Antibody substitutions at the interface with a putative Fis-like DNA-binding protein

The target was a putative Fis-like DNA-binding protein from a Pseudomonadales bacterium.

Target sequence (residues cited without a prefix): MAKKNISKAVRRTVEAYIADMEDQEITDLYELVLKEVEAPMLNSVLRHTGNNQSKTATMLGLSRGTLRKKLRKYRLL

Starting antibody Fv (heavy chain H: and light chain L:, each numbered sequentially): VH: EVKLEESGGGLVQPGGSMKLSCVASGFNLLLYFINWVRQSPEKGLEWVAEIQLGLLSDVTYYAESVKGRFTISSDKSKRSVYLQMNNLRAEDTGIYFCSLDNVSGDYWGQGTLVTVSS VL: QAVVTQESALTTSPGETVTLTCRSSTGALADEGNVNWVQEKPDHLFTGLIGGDGSRVPGVPARFSGSLIGDKAALTITGAQTDDEAIYFCALLKIGSGVFGGGTKLTVL

Computed backbone of the complex, before any changes:
Amino acid sequence: MAKKNISKAVRRTVEAYIADMEDQEITDLYELVLKEVEAPMLNSVLRHTGNNQSKTATMLGLSRGTLRKKLRKYRLL
Amino acid sequence: EVKLEESGGGLVQPGGSMKLSCVASGFNLLLYFINWVRQSPEKGLEWVAEIQLGLLSDVTYYAESVKGRFTISSDKSKRSVYLQMNNLRAEDTGIYFCSLDNVSGDYWGQGTLVTVSS
Amino acid sequence: QAVVTQESALTTSPGETVTLTCRSSTGALADEGNVNWVQEKPDHLFTGLIGGDGSRVPGVPARFSGSLIGDKAALTITGAQTDDEAIYFCALLKIGSGVFGGGTKLTVL
């Protein structure tokens, strides 16, 4: 059974974006895709823990310092 | 190499409309939090609106003082961001800047003056 | 909504180290969002100095540094120069929210 999952969503989004850009130059696609995945993941886990950064870091398998750096990156701090 | 240039300001009567533009040369706008900020003698620097560009869809936010009157939008192919301002009031008078923030960078244009006066 | 407070004015001399501060009304500033520092020179020329991760914006001279200590953010100018005379703003930035301080007028005599 094929799963509707993150891999499929990422592939479809990337393919749609490339198509929308037609002949325009595409740069930074790695970072743009990472942003589309990381920000909602961080936000969802933060919401689950009631904005508890220590618990959020534990759930994500990140150090607290790494978590805070990513939260600053996405203005979720 | 990188440049932000606002345009579209000028004199407008209360109740009028105006559209500001910000052209970003040398920037990939999808990497930045994009803001309009205004400066006035009475209120200093005031954040007005934010747009975050996504691969397929954008997210917008507004200061309470401008909600329902202002609309931020973009044209990714022109590397441009716009601020449509409707039902303008004297208190909207100020110099309007676009700014780009990607955490380690913070870049500002030279601003465009909006004067709302009879 | 947080209120961001800065010294209204500071005076320093060329070669001295000066520190400008930024505080939030709602508690520990470091936990309330990203803190940026921006310089304003005549006529309304804004230059970002310190980004939200505390690093210097590319192209900004090394004498400018930012820090977050307890409930305040600080901009330190190590070895002030006469053309550092300007107004300095801090900003507290979150998704869909931005609050600027009133600015500190730095005079270099």

All structures and effects on binding described here were computed, and none was measured.

The first design combined H:p.Leu30Gly with L:p.Asn34Thr, and computed binding went down from that of the starting reference. In CDR-H1, glycine kept the backbone hydrogen bond to Lys35 but had no side chain to cover Tyr17 and Leu32. In CDR-L1, threonine still lay against Arg72 but lost the hydrogen bond to its backbone. The H:Glu50 salt bridge and L:Ile95 backbone bond to Arg75 also disappeared.

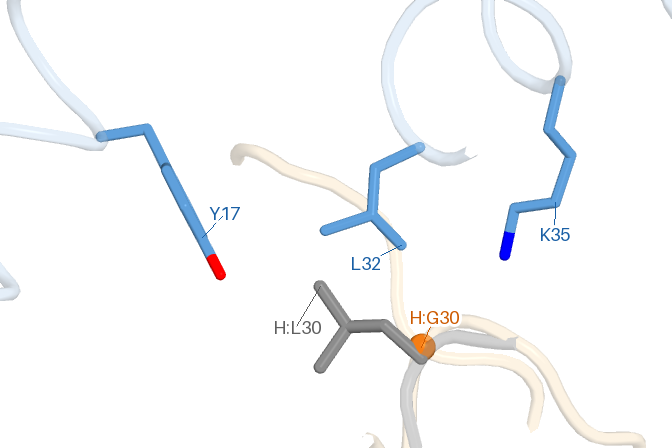
H:p.Leu30Gly beside Tyr17, Leu32 and Lys35, with the old side chain in gray, the new in orange and target residues in blue. Only one of the repeated predictions is pictured each time, with dashes for its possible hydrogen bonds; a bond that most other predictions lack is treated as absent in the text.

With H:p.Phe33Arg and H:p.Leu55Phe, the predicted effect was strongly negative. No reliable pose emerged, so explanations could only be inferred. H:Phe33 had rested on Tyr74 and Arg75, where another arginine might be repelled. H:Leu55, in CDR-H2, had nestled among the helical residues Thr13, Tyr17, Leu32, Val33 and Glu36, where a ring might fit poorly.

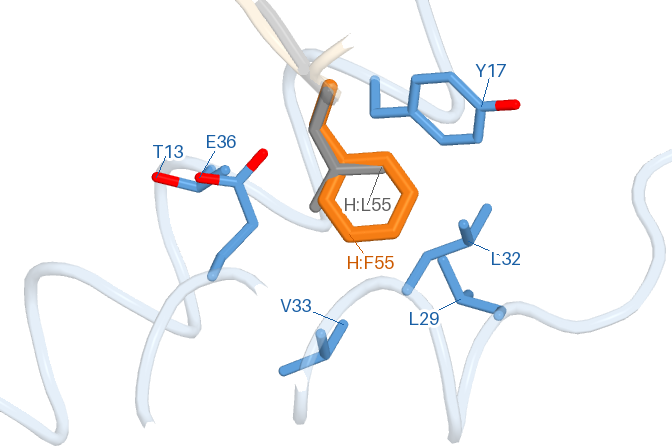
H:p.Leu55Phe laid onto the reference pose, near Thr13, Tyr17, Leu32, Val33 and Glu36.

Pairing H:p.Asp101Ser with L:p.Asn34Val sent computed binding up, and this design became the reference. In CDR-H3, serine replaced a salt bridge to Arg75 with a hydrogen bond. Valine gave up the bond to the Arg72 backbone but packed against both Arg72 and Arg75, a reach the more polar threonine had not shown. Nonpolar contact with these long side chains may have outweighed the polar losses, which included the H:Glu50 salt bridge and an L:Ala30 bond to Arg68.

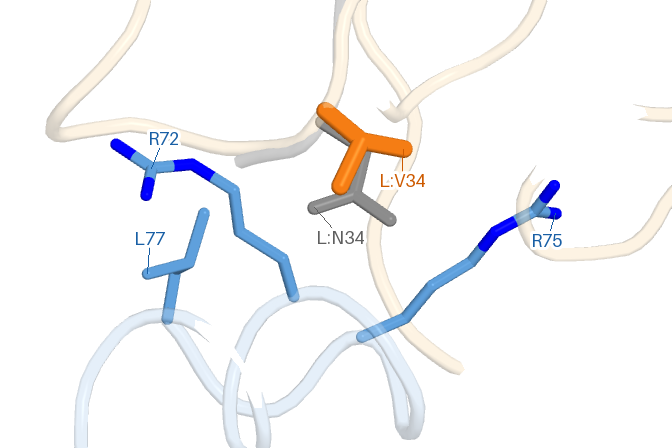
L:p.Asn34Val with Arg72, Arg75 and Leu77.

The predicted effect of H:p.Leu30Phe with L:p.Asn36Gln was negative. Phenylalanine kept leucine's contacts with Tyr17, Leu32 and Lys35, while L:Gln36, like the asparagine, only grazed Arg75. The contacts did not explain the decline.

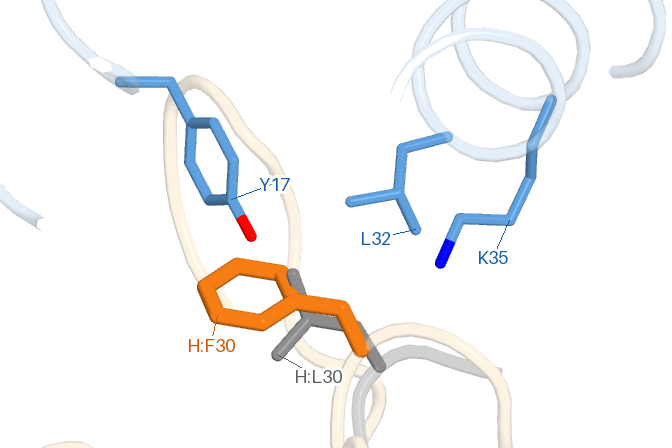
H:p.Leu30Phe with Tyr17, Leu32 and Lys35.

Computed binding fell steeply with H:p.Leu31Ile and H:p.Leu55Asn, and the antibody could not be placed with confidence. H:Leu31 had packed against Asp28, Glu31 and Leu32, and isoleucine changed that shape. Asparagine put a polar amide at a largely hydrophobic site, plausibly the costlier change.

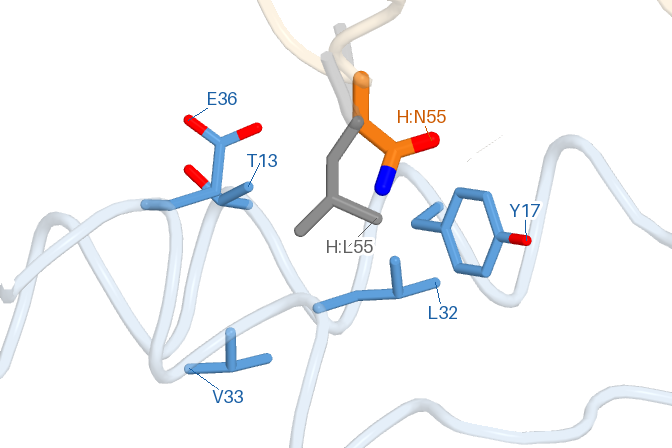
H:p.Leu55Asn superposed on the reference pose, among Thr13, Tyr17, Leu32, Val33 and Glu36.

H:p.Leu53Phe together with H:p.Asn102Arg had a large negative predicted effect and left the pose uncertain. H:Leu53 had bonded to Lys35 through its backbone, and H:Asn102 had scarcely reached Arg75. A bulky ring might have distorted CDR-H2, or the added positive charge might have opposed Arg75.

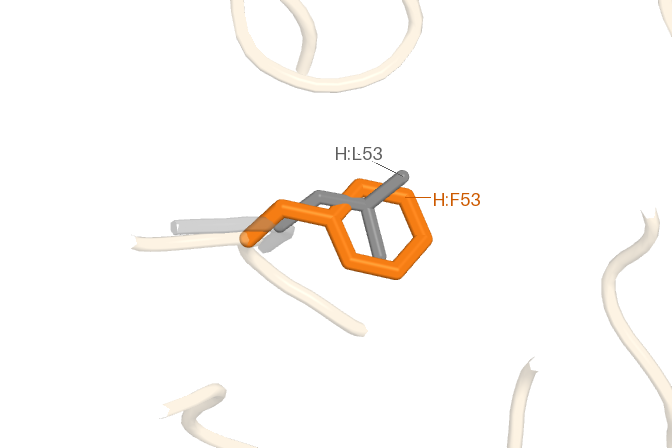
H:p.Leu53Phe, with no target residue near enough to be drawn.

For H:p.Asn28Arg with H:p.Leu55Pro, computed binding went far down, again without a dependable pose. H:Asn28 had hydrogen-bonded to Asp28, an arrangement that the much longer arginine might not reproduce despite its complementary charge. Proline lacked both leucine's reach and a backbone NH.

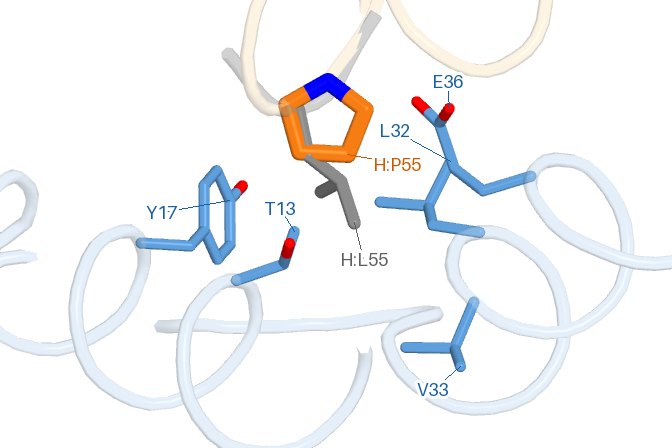
H:p.Leu55Pro overlaid on the reference pose, with Thr13, Tyr17, Leu32, Val33 and Glu36.

The next design carried H:p.Phe33Asp and L:p.Gly33Val, and the predicted effect was markedly negative. Aspartate formed a salt bridge with Arg75, and H:Glu50 regained its own, but the packing on Tyr74 vanished. So did the contacts of H:Ser101 and L:Leu93 with Arg75 and of H:Leu53 with Lys35. L:Val33 remained marginal to Leu77. Charge pairing seemed a poor replacement for the aromatic ring.

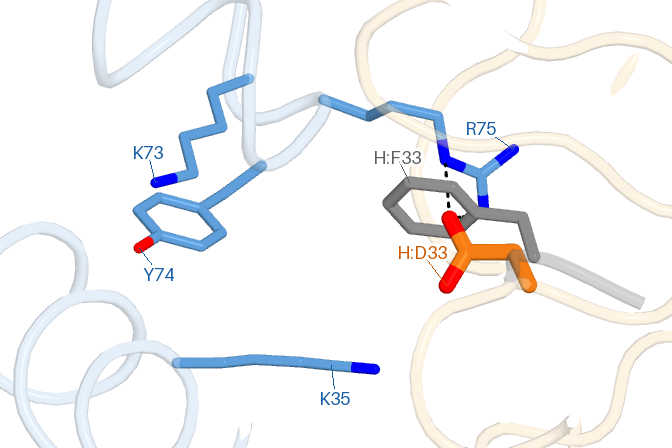
H:p.Phe33Asp with Lys35, Lys73, Tyr74 and Arg75.

When H:p.Leu55Pro was joined by L:p.Asp31Ser, computed binding dropped sharply. Proline touched only Thr13 and Glu36, losing Tyr17, Leu32, Val33 and the backbone bond to Glu36, while H:Leu56 left Thr13. Serine forfeited the salt bridge to Arg68. A new bond from H:Asn28 to Tyr17 evidently did not compensate.

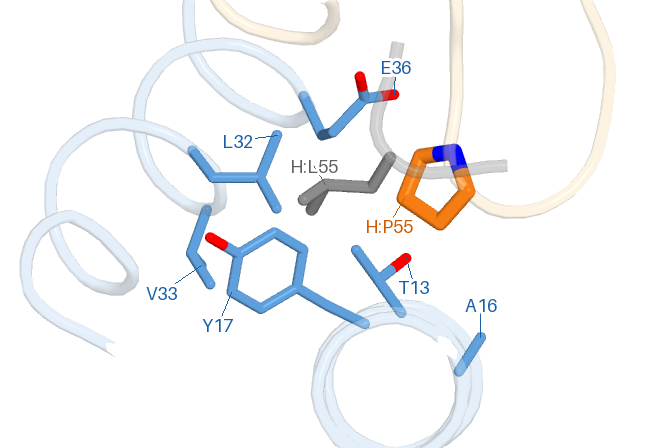
H:p.Leu55Pro with Thr13, Tyr17, Leu32, Val33 and Glu36.

A strongly negative predicted effect followed H:p.Leu56Glu and L:p.Ile95Pro. Glutamate exchanged packing on Thr13 for a hydrogen bond. In CDR-L3, proline still touched Arg75 but lost Leu76 and the backbone-to-backbone bond with Arg75, as might be expected of a residue without an amide hydrogen. H:Asn28 also lost its bond to Asp28.

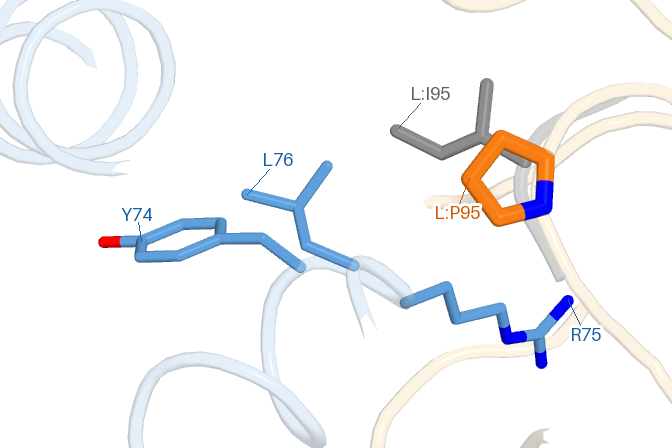
L:p.Ile95Pro beside Tyr74, Arg75 and Leu76.

With H:p.Leu53Ile and L:p.Lys94Arg, computed binding rose, and both were carried into a new reference. Lysine had only brushed Arg75, whereas arginine hydrogen-bonded to the backbone of Leu77, the last residue of the target sequence. Isoleucine lost the backbone bond to Lys35, so the far-reaching guanidinium group was the likelier, though unproven, source of the gain.

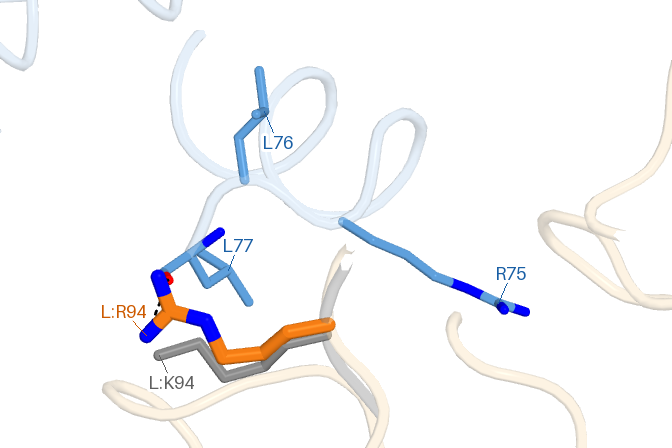
L:p.Lys94Arg with Arg75, Leu76 and Leu77.

H:p.Gly54Ser and H:p.Leu55Ile gave a negative predicted effect. Serine, like glycine, hardly met Glu36. Isoleucine kept Thr13, Tyr17, Leu32 and the backbone bond to Glu36, but no longer packed against Val33 or Glu36, and H:Asn28 lost its bond to the Thr27 backbone. Moving the side-chain branch closer to the backbone appeared to loosen the fit.

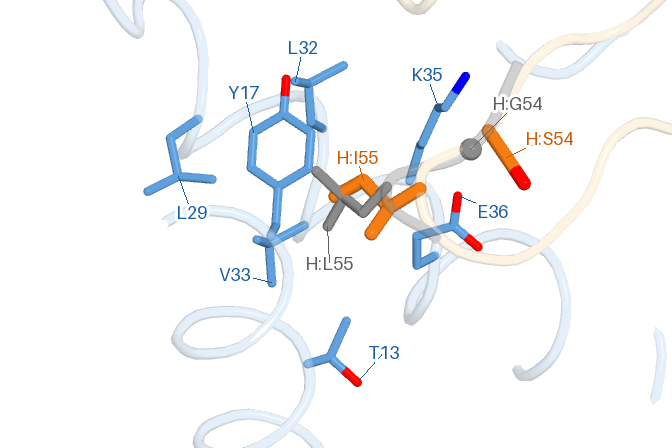
H:p.Leu55Ile and H:p.Gly54Ser near Thr13, Tyr17, Leu32, Val33 and Glu36.

Combining H:p.Leu55Trp with L:p.Leu93Ile took computed binding down substantially. L:Ile93 preserved the packing on Arg75, and the H:Glu50 salt bridge returned, but tryptophan lost Tyr17, Val33 and the backbone bond to Glu36. H:Asn28, H:Leu30 and H:Leu56 also shed contacts, suggesting that the indole pushed the heavy-chain loops away.

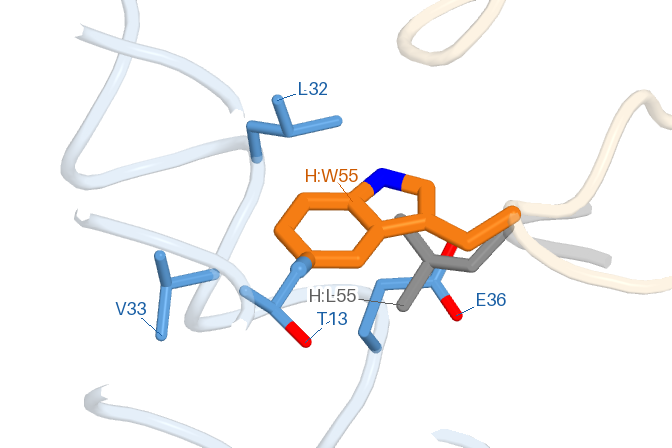
H:p.Leu55Trp with Thr13, Leu32, Val33 and Glu36, the reference antibody being laid onto the new pose.

For H:p.Leu55Ile with L:p.Gly33Met, the predicted effect was large and negative. Isoleucine reached Val33 this time but again failed to pack against Glu36, and methionine found no stable partner. Although H:Leu56 gained a backbone bond to Glu36, H:Asn28 released Thr27 and Asp28, and H:Leu30 left Tyr17, as though CDR-H1 had shifted.

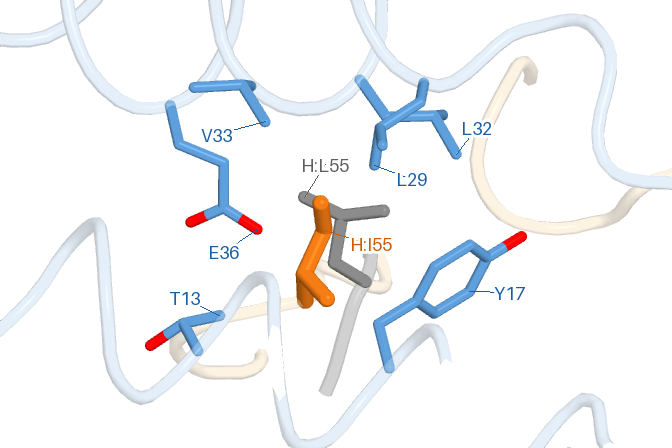
H:p.Leu55Ile among Thr13, Tyr17, Leu32, Val33 and Glu36.

H:p.Ile53Thr accompanied H:p.Leu55Ile in the following design, and computed binding went down heavily. Threonine restored the backbone bond to Lys35, but the packing of H:Ile55 shrank to Thr13 and Tyr17, and H:Leu56 lost Thr13. As in both earlier designs with H:Ile55, H:Asn28 lost Thr27, which pointed to the shared substitution.

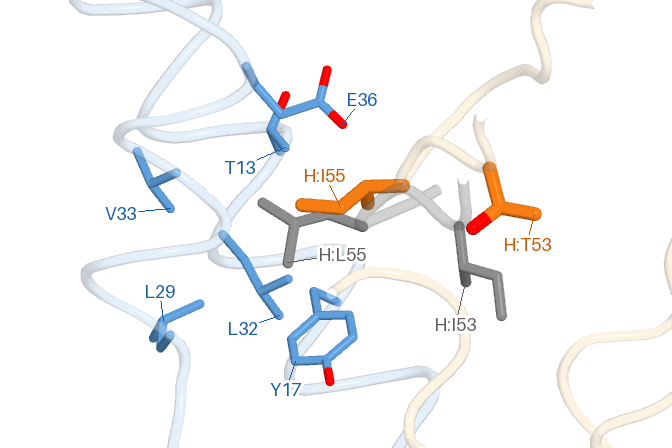
H:p.Leu55Ile and H:p.Ile53Thr with Thr13, Tyr17, Leu32, Val33 and Glu36.

The predicted effect of H:p.Gly54Leu with H:p.Val103Gln was positive, making this design the reference. H:Leu54 packed against Glu36, which neither glycine nor serine had done, and H:Leu56 gained contact with Tyr17. Glutamine lay against Lys73 as valine had. The broader nonpolar surface of CDR-H2 offered a plausible explanation, although neither substitution was tested alone.

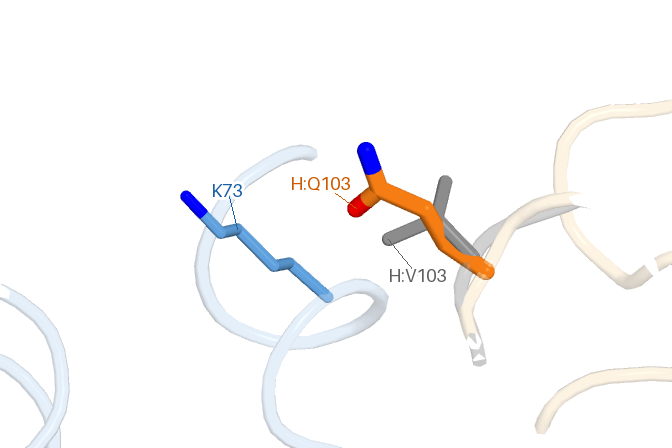
H:p.Val103Gln beside Lys73.

With H:p.Leu55Lys and L:p.Asp31Glu, computed binding went down greatly, and no trustworthy pose was found. Lysine brought a charge to the site lined by Tyr17, Leu32 and Val33, where burial would probably be costly even with Glu36 nearby. Glutamate kept the charge that had paired with Arg68, but on a longer side chain.

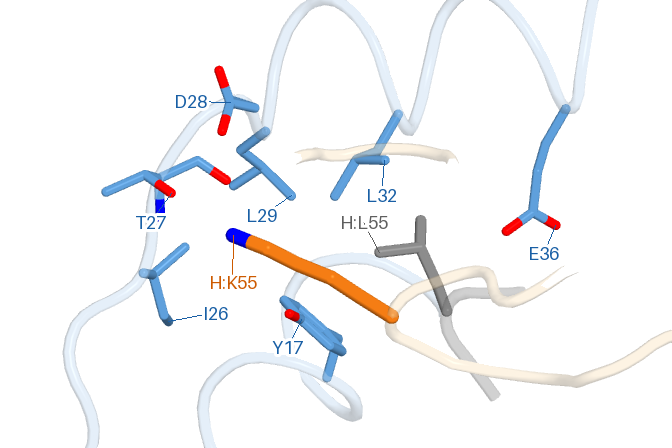
H:p.Leu55Lys laid onto the reference pose, near Tyr17, Leu29, Leu32 and Glu36.

H:p.Leu55Lys with H:p.Asn102Asp likewise had a strongly negative predicted effect and no settled pose. Aspartate might have complemented Arg75, which the asparagine had barely reached, but any benefit was hidden. The same result with two different partners implicated the lysine.

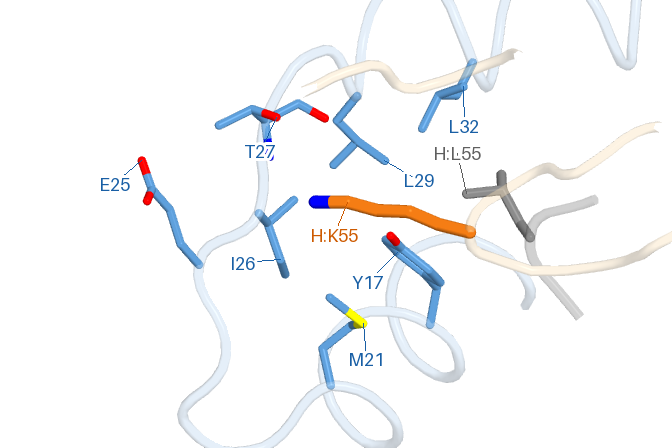
H:p.Leu55Lys superposed on the reference pose, near Tyr17, Met21, Leu29 and Leu32.

The best design overall was the reference carrying H:p.Leu53Ile, H:p.Gly54Leu, H:p.Asp101Ser, H:p.Val103Gln, L:p.Asn34Val and L:p.Lys94Arg. Its computed binding was far above that of the starting antibody, and its interface was predicted with confidence.

Final sequence: VH: EVKLEESGGGLVQPGGSMKLSCVASGFNLLLYFINWVRQSPEKGLEWVAEIQILLLSDVTYYAESVKGRFTISSDKSKRSVYLQMNNLRAEDTGIYFCSLSNQSGDYWGQGTLVTVSS VL: QAVVTQESALTTSPGETVTLTCRSSTGALADEGVVNWVQEKPDHLFTGLIGGDGSRVPGVPARFSGSLIGDKAALTITGAQTDDEAIYFCALLRIGSGVFGGGTKLTVL

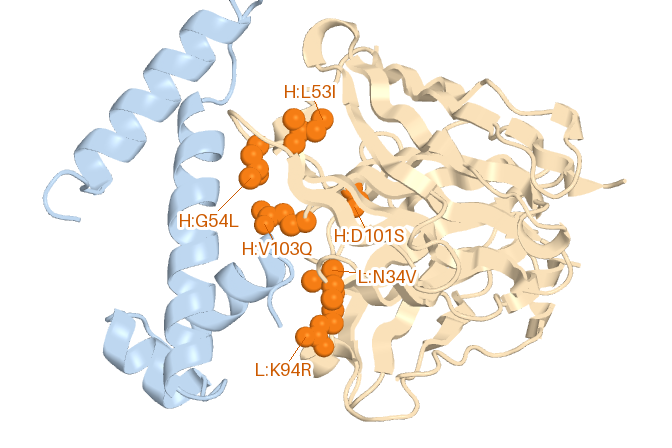
The whole final complex, with the target in pale blue, the antibody in pale orange and side chains that differ from the start as orange spheres.

Although substitutions were always tested in pairs, the predictions favored a consistent arrangement at two regions of the target. On the helical surface around Tyr17, Leu32 and Glu36, they favored leucines at H:30, H:31, H:54, H:55 and H:56, with H:Asn28 bonding to Thr27 and Asp28. H:Leu55 appeared especially exacting, since computed binding went down in every design that made it aromatic, polar, charged, proline or even isoleucine.

Around Arg75, the predictions favored packing by H:Phe33, L:Val34, L:Leu93 and L:Ile95, with a small hydrogen-bonding residue at H:101. They also favored arginine at L:94 to reach the Leu77 backbone and aspartate at L:31 to pair with Arg68. The changes to avoid were a charge in place of H:Phe33, proline where the backbone bonded to the target, and trading nonpolar contact for extra salt bridges to Arg75.